# Exploring an antibody interface with succinate dehydrogenase assembly factor 2

The starting design was an antibody Fv that could not be placed with confidence on its target, succinate dehydrogenase assembly factor 2 from Succinimonas. All structures and binding outcomes here were computed, not measured.

Target sequence: MITAGRLDSLRWQSRRGMKEIDLMLEPFVNRHIPELPDETVALYEKLLMCSDLELVRYLLRNVVPGDPELREIVELVISCHRKDFPDSAQGLE

Starting design: VH: EVQLVESGGGLVQPGGSLRLSCAASGFTFGDYFMHWVRQAPGKGLEWVAYILYRRSSTDYADSVKGRFTISADTSKNTAYLQMNSLRAEDTAVYYCARYPVIDIDGGPDYFDYWGQGTLVTVSS VL: DIQMTQSPSSLSASVGDRVTITCRASQDISNELAWYQQKPGKAPKLLIYSASSLESGVPSRFSGSGSGTDFTLTISSLQPEDFATYYCQQDQNLPFTFGQGTKVEIK

The two are predicted to dock like this:
């Protein structure tokens, strides 16, 4: 079970100041992280250590990370976003 | 047409400072990460730093962290590289290059336009 | 950091020859690989992106292939204007890294 302090830290780190990224990360950290196992939370912490450029590539451009741990958490973030926001996750532009 | 024009290079002593400029035109500045890539004489290419000005998002190569600061002035469509505590190994031609945030018109998401470069020589 | 190793470091070839340059990544980078041409005193010019996609305005004699860790740039019929140094670059992760370069000399 994640501590309140760890969760608050992750919420702060999840706000990148980029609308497109924040719309994916803020719902994930608020809705899903509190219910995820500690090993998955650690993967999310690793994802948040990526630069904003890397996050754009992984989350918006569907670049598959070479690192298996990053690949796992990126897939989870994208999957959760699709479930939470089915119409916006279509990529209709 | 897309143009990137670097300036501010020159001869400087070790421990000195220089500020490079990259003036951009012909594209929407906020749609691109602006990067600095350097090339030591007779050597290969080394990524240095990026900025995305609309969010003040930056990152740096380990070799320059704490010494170099990248910034931008959106009113001038210009990125800057402030280089402090310069060392002989910082001697290089410094290029600016753009890298798109989002795939525009299905084009490449690599360094598609580069400036001409500006030479920085760090020598006593 | 992802290491990019090019082979050969240099080569000499005749006009009309088929030239092959290889690039190896130290870890899986999928297709996140670009090739650049650089002539003396000039900035690099993008040739190939996403391992195999030809940049607009680049002659069709240039082609790229590969995925994962092993990549190839091919010039099917070398022309005098192809004298240059060629670099591969990965954009899978920061820091972006480049191969050490391959100098192609025309006999």
């Amino acid at each position: 079970m994640i501590t309140a302090g760890r969760l608050d830290s992750l919420r702060w780190q999840s706000r990148r100041g980029m609308k497109e990224i924040d719309l994916m990360l803020e719902p994930f950290v608020n809705r899903h992280i509190p219910e995820l196992p500690d090993e998955t939370v650690a993967l999310y912490e690793k994802l948040l250590m990526c630069s904003d450029l890397e996050l754009v590539r992984y989350l918006l451009r569907n670049v598959v990370p070479g690192d298996p741990e990053l690949r796992e958490i990126v897939e989870l973030v994208i999957s959760c976003h699709r479930k939470d926001f089915p119409d916006s996750a279509q990529g209709l532009e | 047409e897309v143009q990137l024009v670097e300036s501010g290079g020159g001869l400087v002593q070790p421990g000195g400072s220089l500020r490079l400029s990259c003036a951009a035109s012909g594209f929407t500045f906020g749609d691109y990460f602006m990067h600095w890539v350097r090339q030591a004489p007779g050597k290969g290419l080394e990524w240095v730093a990026y900025i995305l000005y609309r969010r003040s998002s930056t990152d740096y190569a380990d070799s320059v962290k704490g010494r170099f600061t990248i910034s931008a002035d959106t009113s001038k469509n210009t990125a800057y590289l402030q280089m402090n505590s310069l060392r002989a190994e910082d001697t290089a031609v410094y290029y600016c290059a753009r890298y798109p945030v989002i795939d525009i018109d299905g084009g490449p998401d690599y360094f598609d336009y580069w400036g001409q470069g500006t030479l920085v020589t760090v020598s006593s | 950091d992802i290491q990019m190793t090019q082979s050969p470091s240099s080569l000499s070839a005749s006009v009309g020859d088929r030239v092959t340059i290889t690039c190896r990544a130290s870890q899986d980078i999928s297709n996140e690989l670009a090739w650049y041409q650089q002539k003396p005193g000039k900035a690099p010019k993008l040739l190939i992106y996403s391992a195999s996609s030809l940049e607009s305005g680049v002659p069709s004699r240039f082609s790229g292939s590969g995925s994962g860790t092993d990549f190839t740039l091919t010039i099917s019929s070398l022309q005098p204007e192809d004298f240059a140094t060629y670099y591969c670059q990965q954009d899978q992760n920061l820091p972006f890294t480049f191969g050490q370069g391959t100098k192609v000399e025309i006999k």

Binder residues are marked HC (heavy chain) or LC (light chain), and unmarked residues belong to the target. Numbering is sequential along each chain.

## 1. LC L94F

LC L94F, in CDR-L3, appeared to compromise predicted binding and was dropped. Neither leucine nor the larger phenylalanine gave a reliable pose, so contacts could not explain the decline.

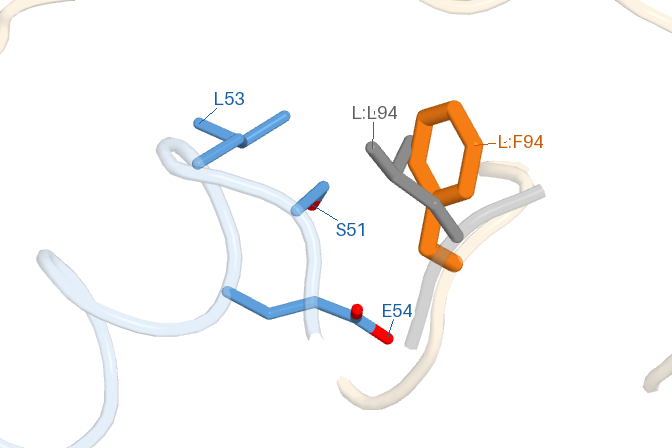
LC L94F near Ser51, Leu53 and Glu54, with the old side chain gray, the new one orange and target residues blue. Throughout, dashed lines are the polar contacts of just the one model drawn; the discussion ignores those that don't recur across predictions.

## 2. LC N93R

LC N93R probably left the binder holding more tightly, according to the prediction, and was carried forward. The Fv now had a defined pose, in which this CDR-L3 arginine formed a salt bridge with Glu54 and rested against Leu70. Its reach and positive charge likely suited that acidic helical site better than short, neutral asparagine.

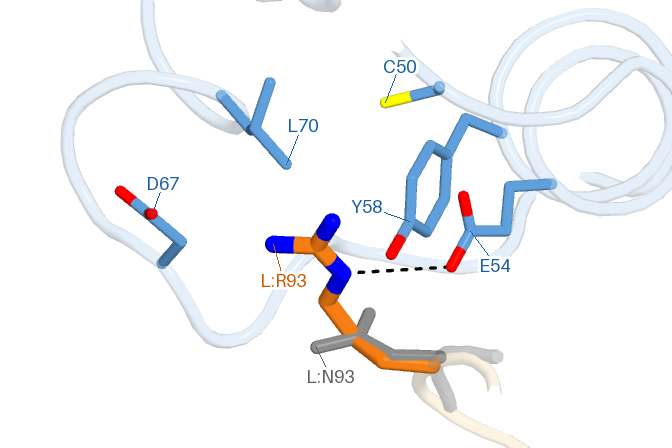
LC N93R with Glu54, Tyr58 and Leu70.

## 3. HC R55K, HC I102L and LC S30N

In the model, HC R55K, HC I102L and LC S30N together made the binder stickier, and all were kept.

In CDR-H2, HC Lys55 lay against Gly17, whereas arginine had also reached Met18. In CDR-H3, HC Leu102 preserved a backbone hydrogen bond to Arg61 and added packing against Leu60. In CDR-L1, LC Asn30 only grazed Val64, losing serine's hydrogen bond to that residue's backbone. The new hydrophobic contact may have helped, but no single replacement could be credited.

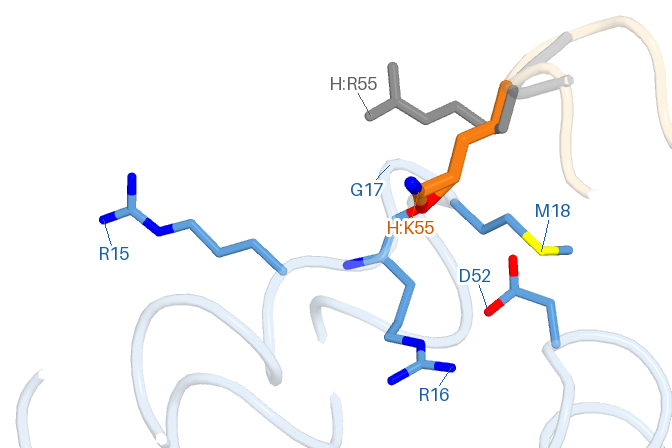
HC R55K with Gly17, Met18 and Asp52.

## 4. LC N30L

Consider LC N30L, which improved computed binding and joined the best design so far. Where asparagine had skimmed Val64, leucine settled against both Val64 and Gly66, and LC Gln92 also gained contact with Gly66. A nonpolar side chain plausibly fitted this uncharged stretch of target loop more closely.

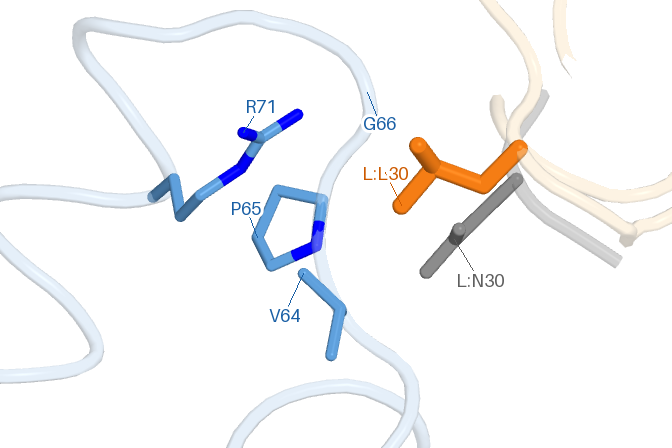
LC N30L with Val64, Pro65 and Gly66.

## 5. LC Q92F

LC Q92F appeared to compromise predicted binding severely and was discarded. The CDR-L3 glutamine had hydrogen-bonded to Tyr58 through both backbone and side chain, bonded to the backbones of Val64 and Gly66, and leaned on Pro65 and Gly66. With phenylalanine, no reliable pose remained. The ring lacks glutamine's hydrogen-bonding amide, which probably helped anchor the complex.

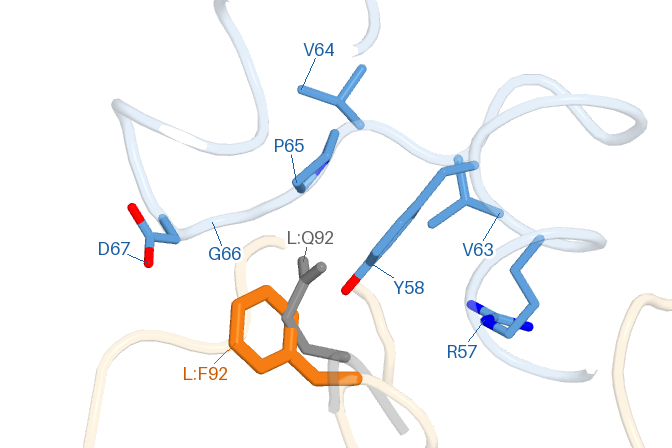
LC Q92F with Tyr58, Val64, Pro65 and Gly66.

## 6. HC K55R, HC F111L and LC R93N

HC K55R, HC F111L and LC R93N were predicted to leave the binder holding far less tightly, and none was kept.

HC Arg55 still touched Gly17 and Met18 but lacked the hydrogen bond to the Gly17 backbone that lysine made in the best design so far. HC position 111 had no stable target contact either way. LC Asn93 touched Glu54 without a salt bridge. Hydrogen bonds from HC Tyr50 to Leu53 and from LC Gln92 to Tyr58 also disappeared. Variant 2 made the lost salt bridge a likely contributor, though it was not isolated here.

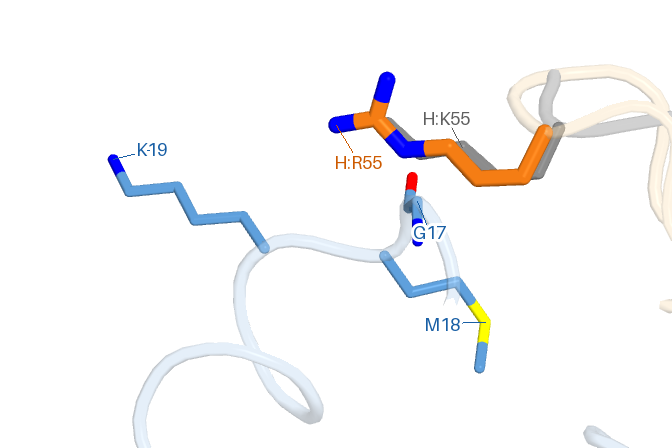
HC K55R with Gly17, Met18 and Lys19.

## 7. HC L52F

As modelled, HC L52F made the binder no more or less sticky, so leucine stayed. Both side chains rested on Met18, suggesting that this CDR-H2 contact had little use for extra hydrophobic bulk.

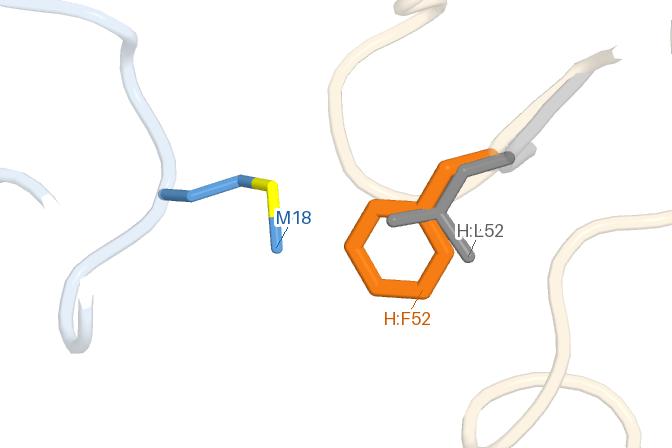
HC L52F with Met18.

## 8. LC E32Y

Next came LC E32Y, which greatly worsened predicted binding and was rejected. Tyrosine preserved the CDR-L1 contact with Val63 but gave up glutamate's salt bridge to Arg57, while LC Leu30 lost touch with Gly66. New packing of HC Leu102 against Glu20 and LC Leu94 against Leu53 apparently could not replace the charge pair.

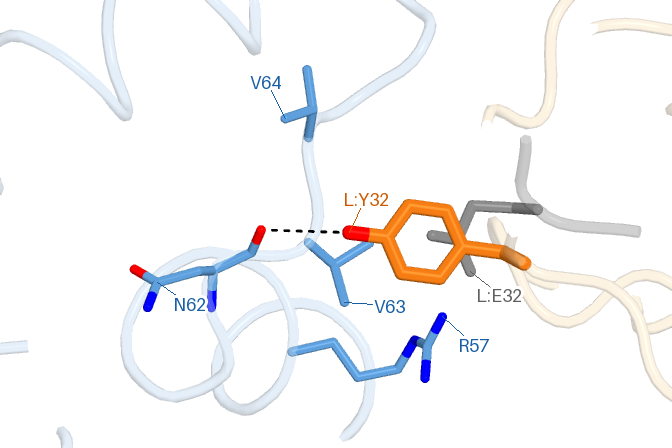
LC E32Y with Arg57 and Val63.

## 9. HC D109W

HC D109W appeared to weaken computed binding and was set aside. The CDR-H3 aspartate had nestled against Arg57 and Arg61, forming salt bridges with both. Tryptophan retained only packing against Arg61. Although HC Tyr99 gained contact with Leu53, these arginines seemed to prefer a compact acid to a large ring.

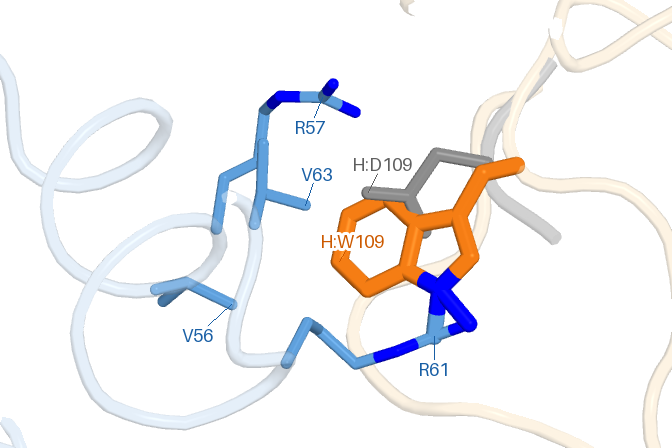
HC D109W with Arg57 and Arg61.

## 10. HC F33Y

HC F33Y probably left predicted binding about as tight and was not adopted. In CDR-H1, phenylalanine had touched Leu53 and Val56, while tyrosine touched only Leu53. HC Tyr99 gained contact with Leu53 and LC Leu30 lost Gly66, changes that may have roughly balanced out.

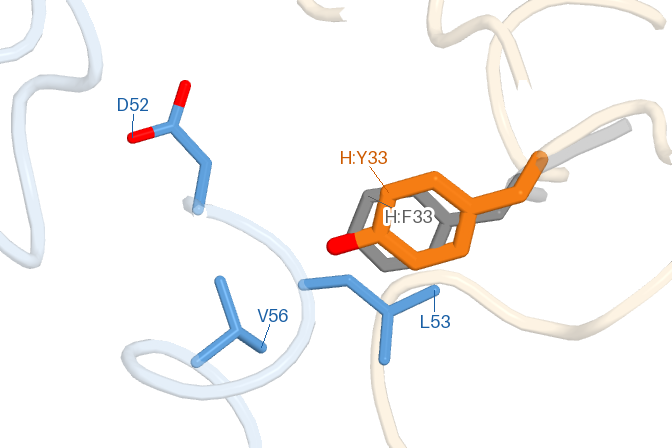
HC F33Y with Asp52, Leu53 and Val56.

## 11. HC D103N

In the model, HC D103N left the binder about as sticky as before, and aspartate stayed. Both residues merely brushed Arg61, so there was no salt bridge to lose, which likely made this CDR-H3 charge dispensable. HC Tyr99 again picked up Leu53 without evident benefit.

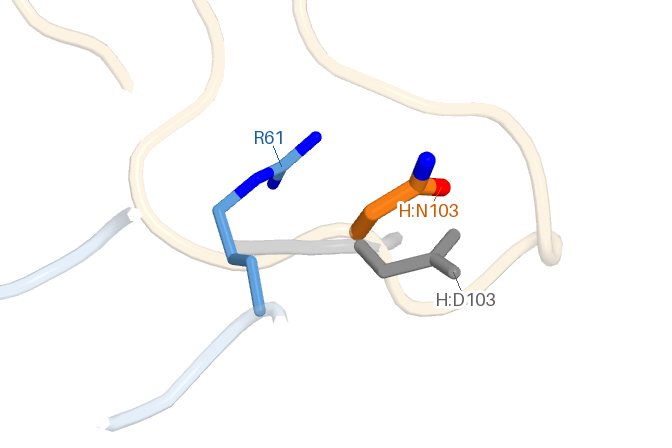
HC D103N with Arg61.

## 12. LC E32N

Consider LC E32N, which sharply worsened expected binding and was dropped. Asparagine offered Arg57 a hydrogen bond in place of the salt bridge and no longer reached Val63. Also lost were the packing of HC Tyr99 on Arg57 and LC Leu30 on Gly66, and a hydrogen bond from LC Gln92 to Tyr58. HC Lys55 gained packing and a hydrogen bond with Arg16, but this brought positive charges together.

With both tyrosine and asparagine faring badly, negative charge looked like the important feature here.

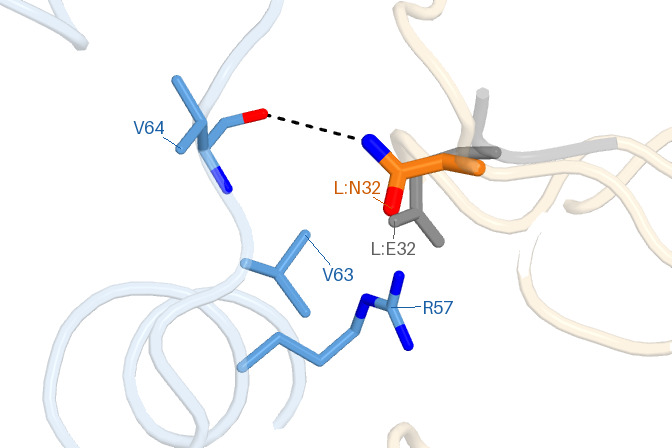
LC E32N with Arg57, Val63 and Val64.

## 13. HC K55D

HC K55D appeared neutral for predicted binding, so lysine remained. Aspartate kept contact with Met18, lost the packing and hydrogen bond with Gly17, and sat near the similarly charged Asp52. HC Leu52 also slipped off Met18. Tolerance of a charge reversal suggested that this part of the interface contributed little.

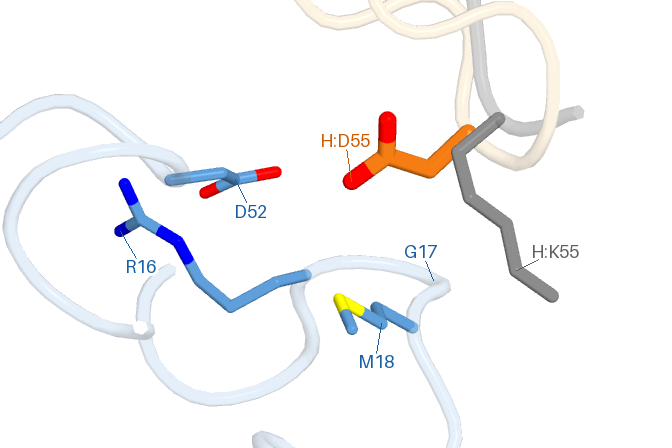
HC K55D with Gly17, Met18 and Asp52.

## 14. HC V101I, HC D105G and LC Q92L

HC V101I, HC D105G and LC Q92L were predicted to leave the binder far more loosely attached, with no dependable pose, and all were discarded. Beforehand, HC Val101 had only grazed Met18, Val56 and Arg61, and HC Asp105 had made no lasting contact. Losing the hydrogen bonds of LC Gln92 was the likeliest cause, given variant 5, although the other replacements could have contributed.

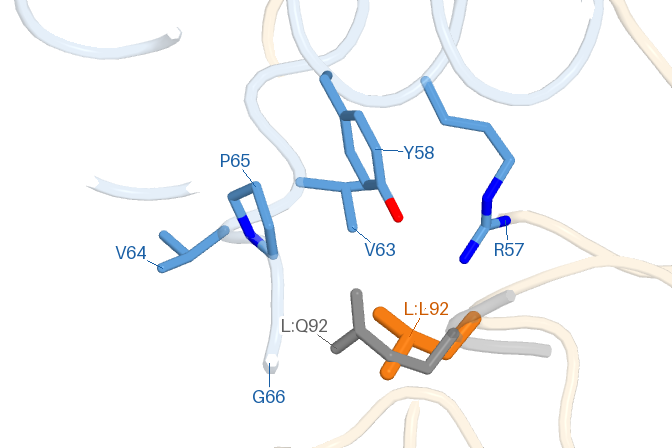
LC Q92L with Tyr58, Val64, Pro65 and Gly66.

## 15. HC P100F

As modelled, HC P100F made the binder stickier, and it was carried forward. Local contacts did not explain why: proline had made a backbone hydrogen bond to Arg61, which phenylalanine hardly reached.

Elsewhere, HC Lys55 gained a salt bridge with Glu20 and stopped packing against Gly17. HC Leu52 lost its packing with Met18, as did LC Asp91 with Arg57. Removing proline's backbone constraint may have let CDR-H3 and its neighbors settle differently.

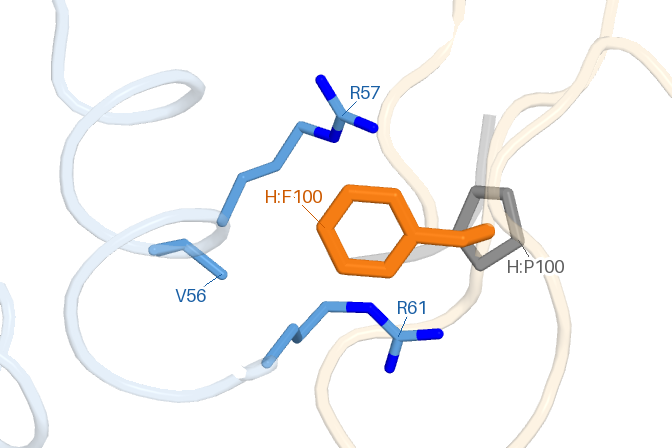
HC P100F with Val56, Arg57 and Arg61.

## 16. LC D28Q

Then came LC D28Q, which left computed binding essentially alone and was not retained. Aspartate had lightly touched Gly66 and Arg71, whereas glutamine lay more firmly against Gly66. That extra CDR-L1 contact seemed to offer little.

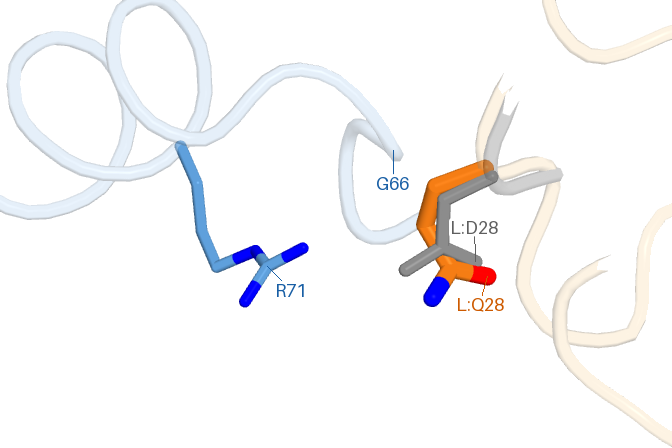
LC D28Q with Gly66 and Arg71.

## 17. HC Y53S, HC F111L and LC L30N

HC Y53S, HC F111L and LC L30N together appeared neutral in the prediction, and the best design so far stood. Neither HC position contacted the target consistently, before or after. LC Asn30 only skimmed Val64, giving up leucine's packing there and on Gly66. LC Asp28 gained packing with Gly66 as LC Gln92 lost it.

Leucine's advantage in variant 4 may therefore have depended on its surroundings, or the accompanying replacements may have offset its loss.

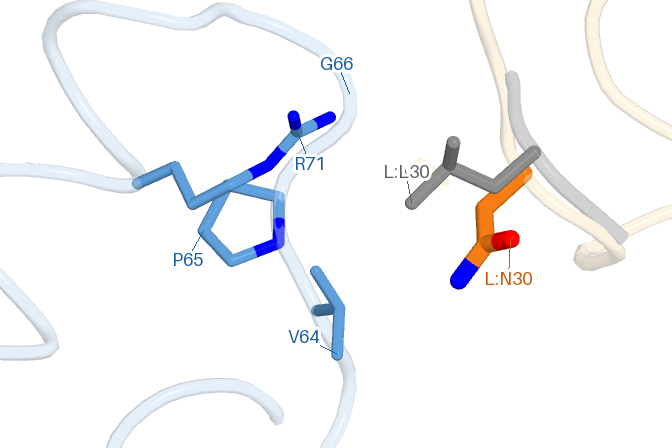
LC L30N with Val64, Pro65 and Gly66.

## The final design

Variant 15 was the overall best, carrying HC R55K, HC P100F, HC I102L, LC S30L and LC N93R. It had a confidently modelled interface and was predicted to bind far better than the start.

Final design: VH: EVQLVESGGGLVQPGGSLRLSCAASGFTFGDYFMHWVRQAPGKGLEWVAYILYRKSSTDYADSVKGRFTISADTSKNTAYLQMNSLRAEDTAVYYCARYFVLDIDGGPDYFDYWGQGTLVTVSS VL: DIQMTQSPSSLSASVGDRVTITCRASQDILNELAWYQQKPGKAPKLLIYSASSLESGVPSRFSGSGSGTDFTLTISSLQPEDFATYYCQQDQRLPFTFGQGTKVEIK

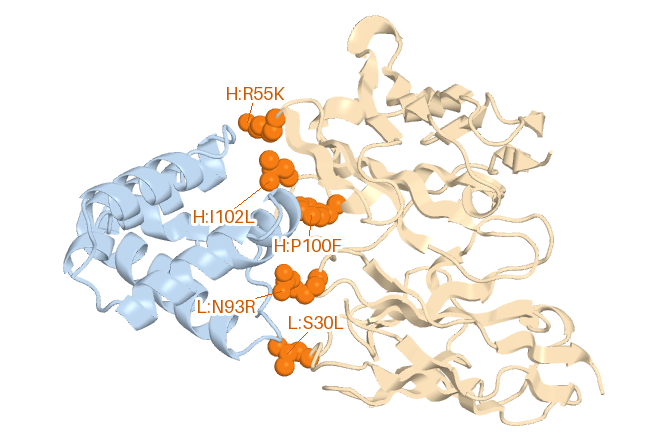
The final complex, with the target pale blue, the binder pale orange and side chains that differ from the start shown as orange spheres.

## What this target wants from a binder

The predictions favored well-placed complementary charges: acids at LC position 32 and HC position 109 for Arg57, the latter also pairing with Arg61, and arginine at LC position 93 for Glu54. They also favored glutamine at LC position 92, hydrogen-bonding to Tyr58 and the backbones of Val64 and Gly66.

Phenylalanine was preferred to proline at HC position 100, for unclear reasons, and leucine at LC position 30 helped in at least one setting. In the final model, the aromatic HC Phe33, HC Tyr50, HC Tyr99 and LC Phe96 gathered around Leu53, and LC Asp91 paired with Arg57, though of these only HC Phe33 was varied.

Single replacements at HC positions 33, 52, 55 and 103 and LC position 28 made little difference. The predictions argued against phenylalanine at LC position 94 in the starting design and, above all, against trading the central salt bridges for neutral side chains or the glutamine's hydrogen bonds for hydrophobic bulk.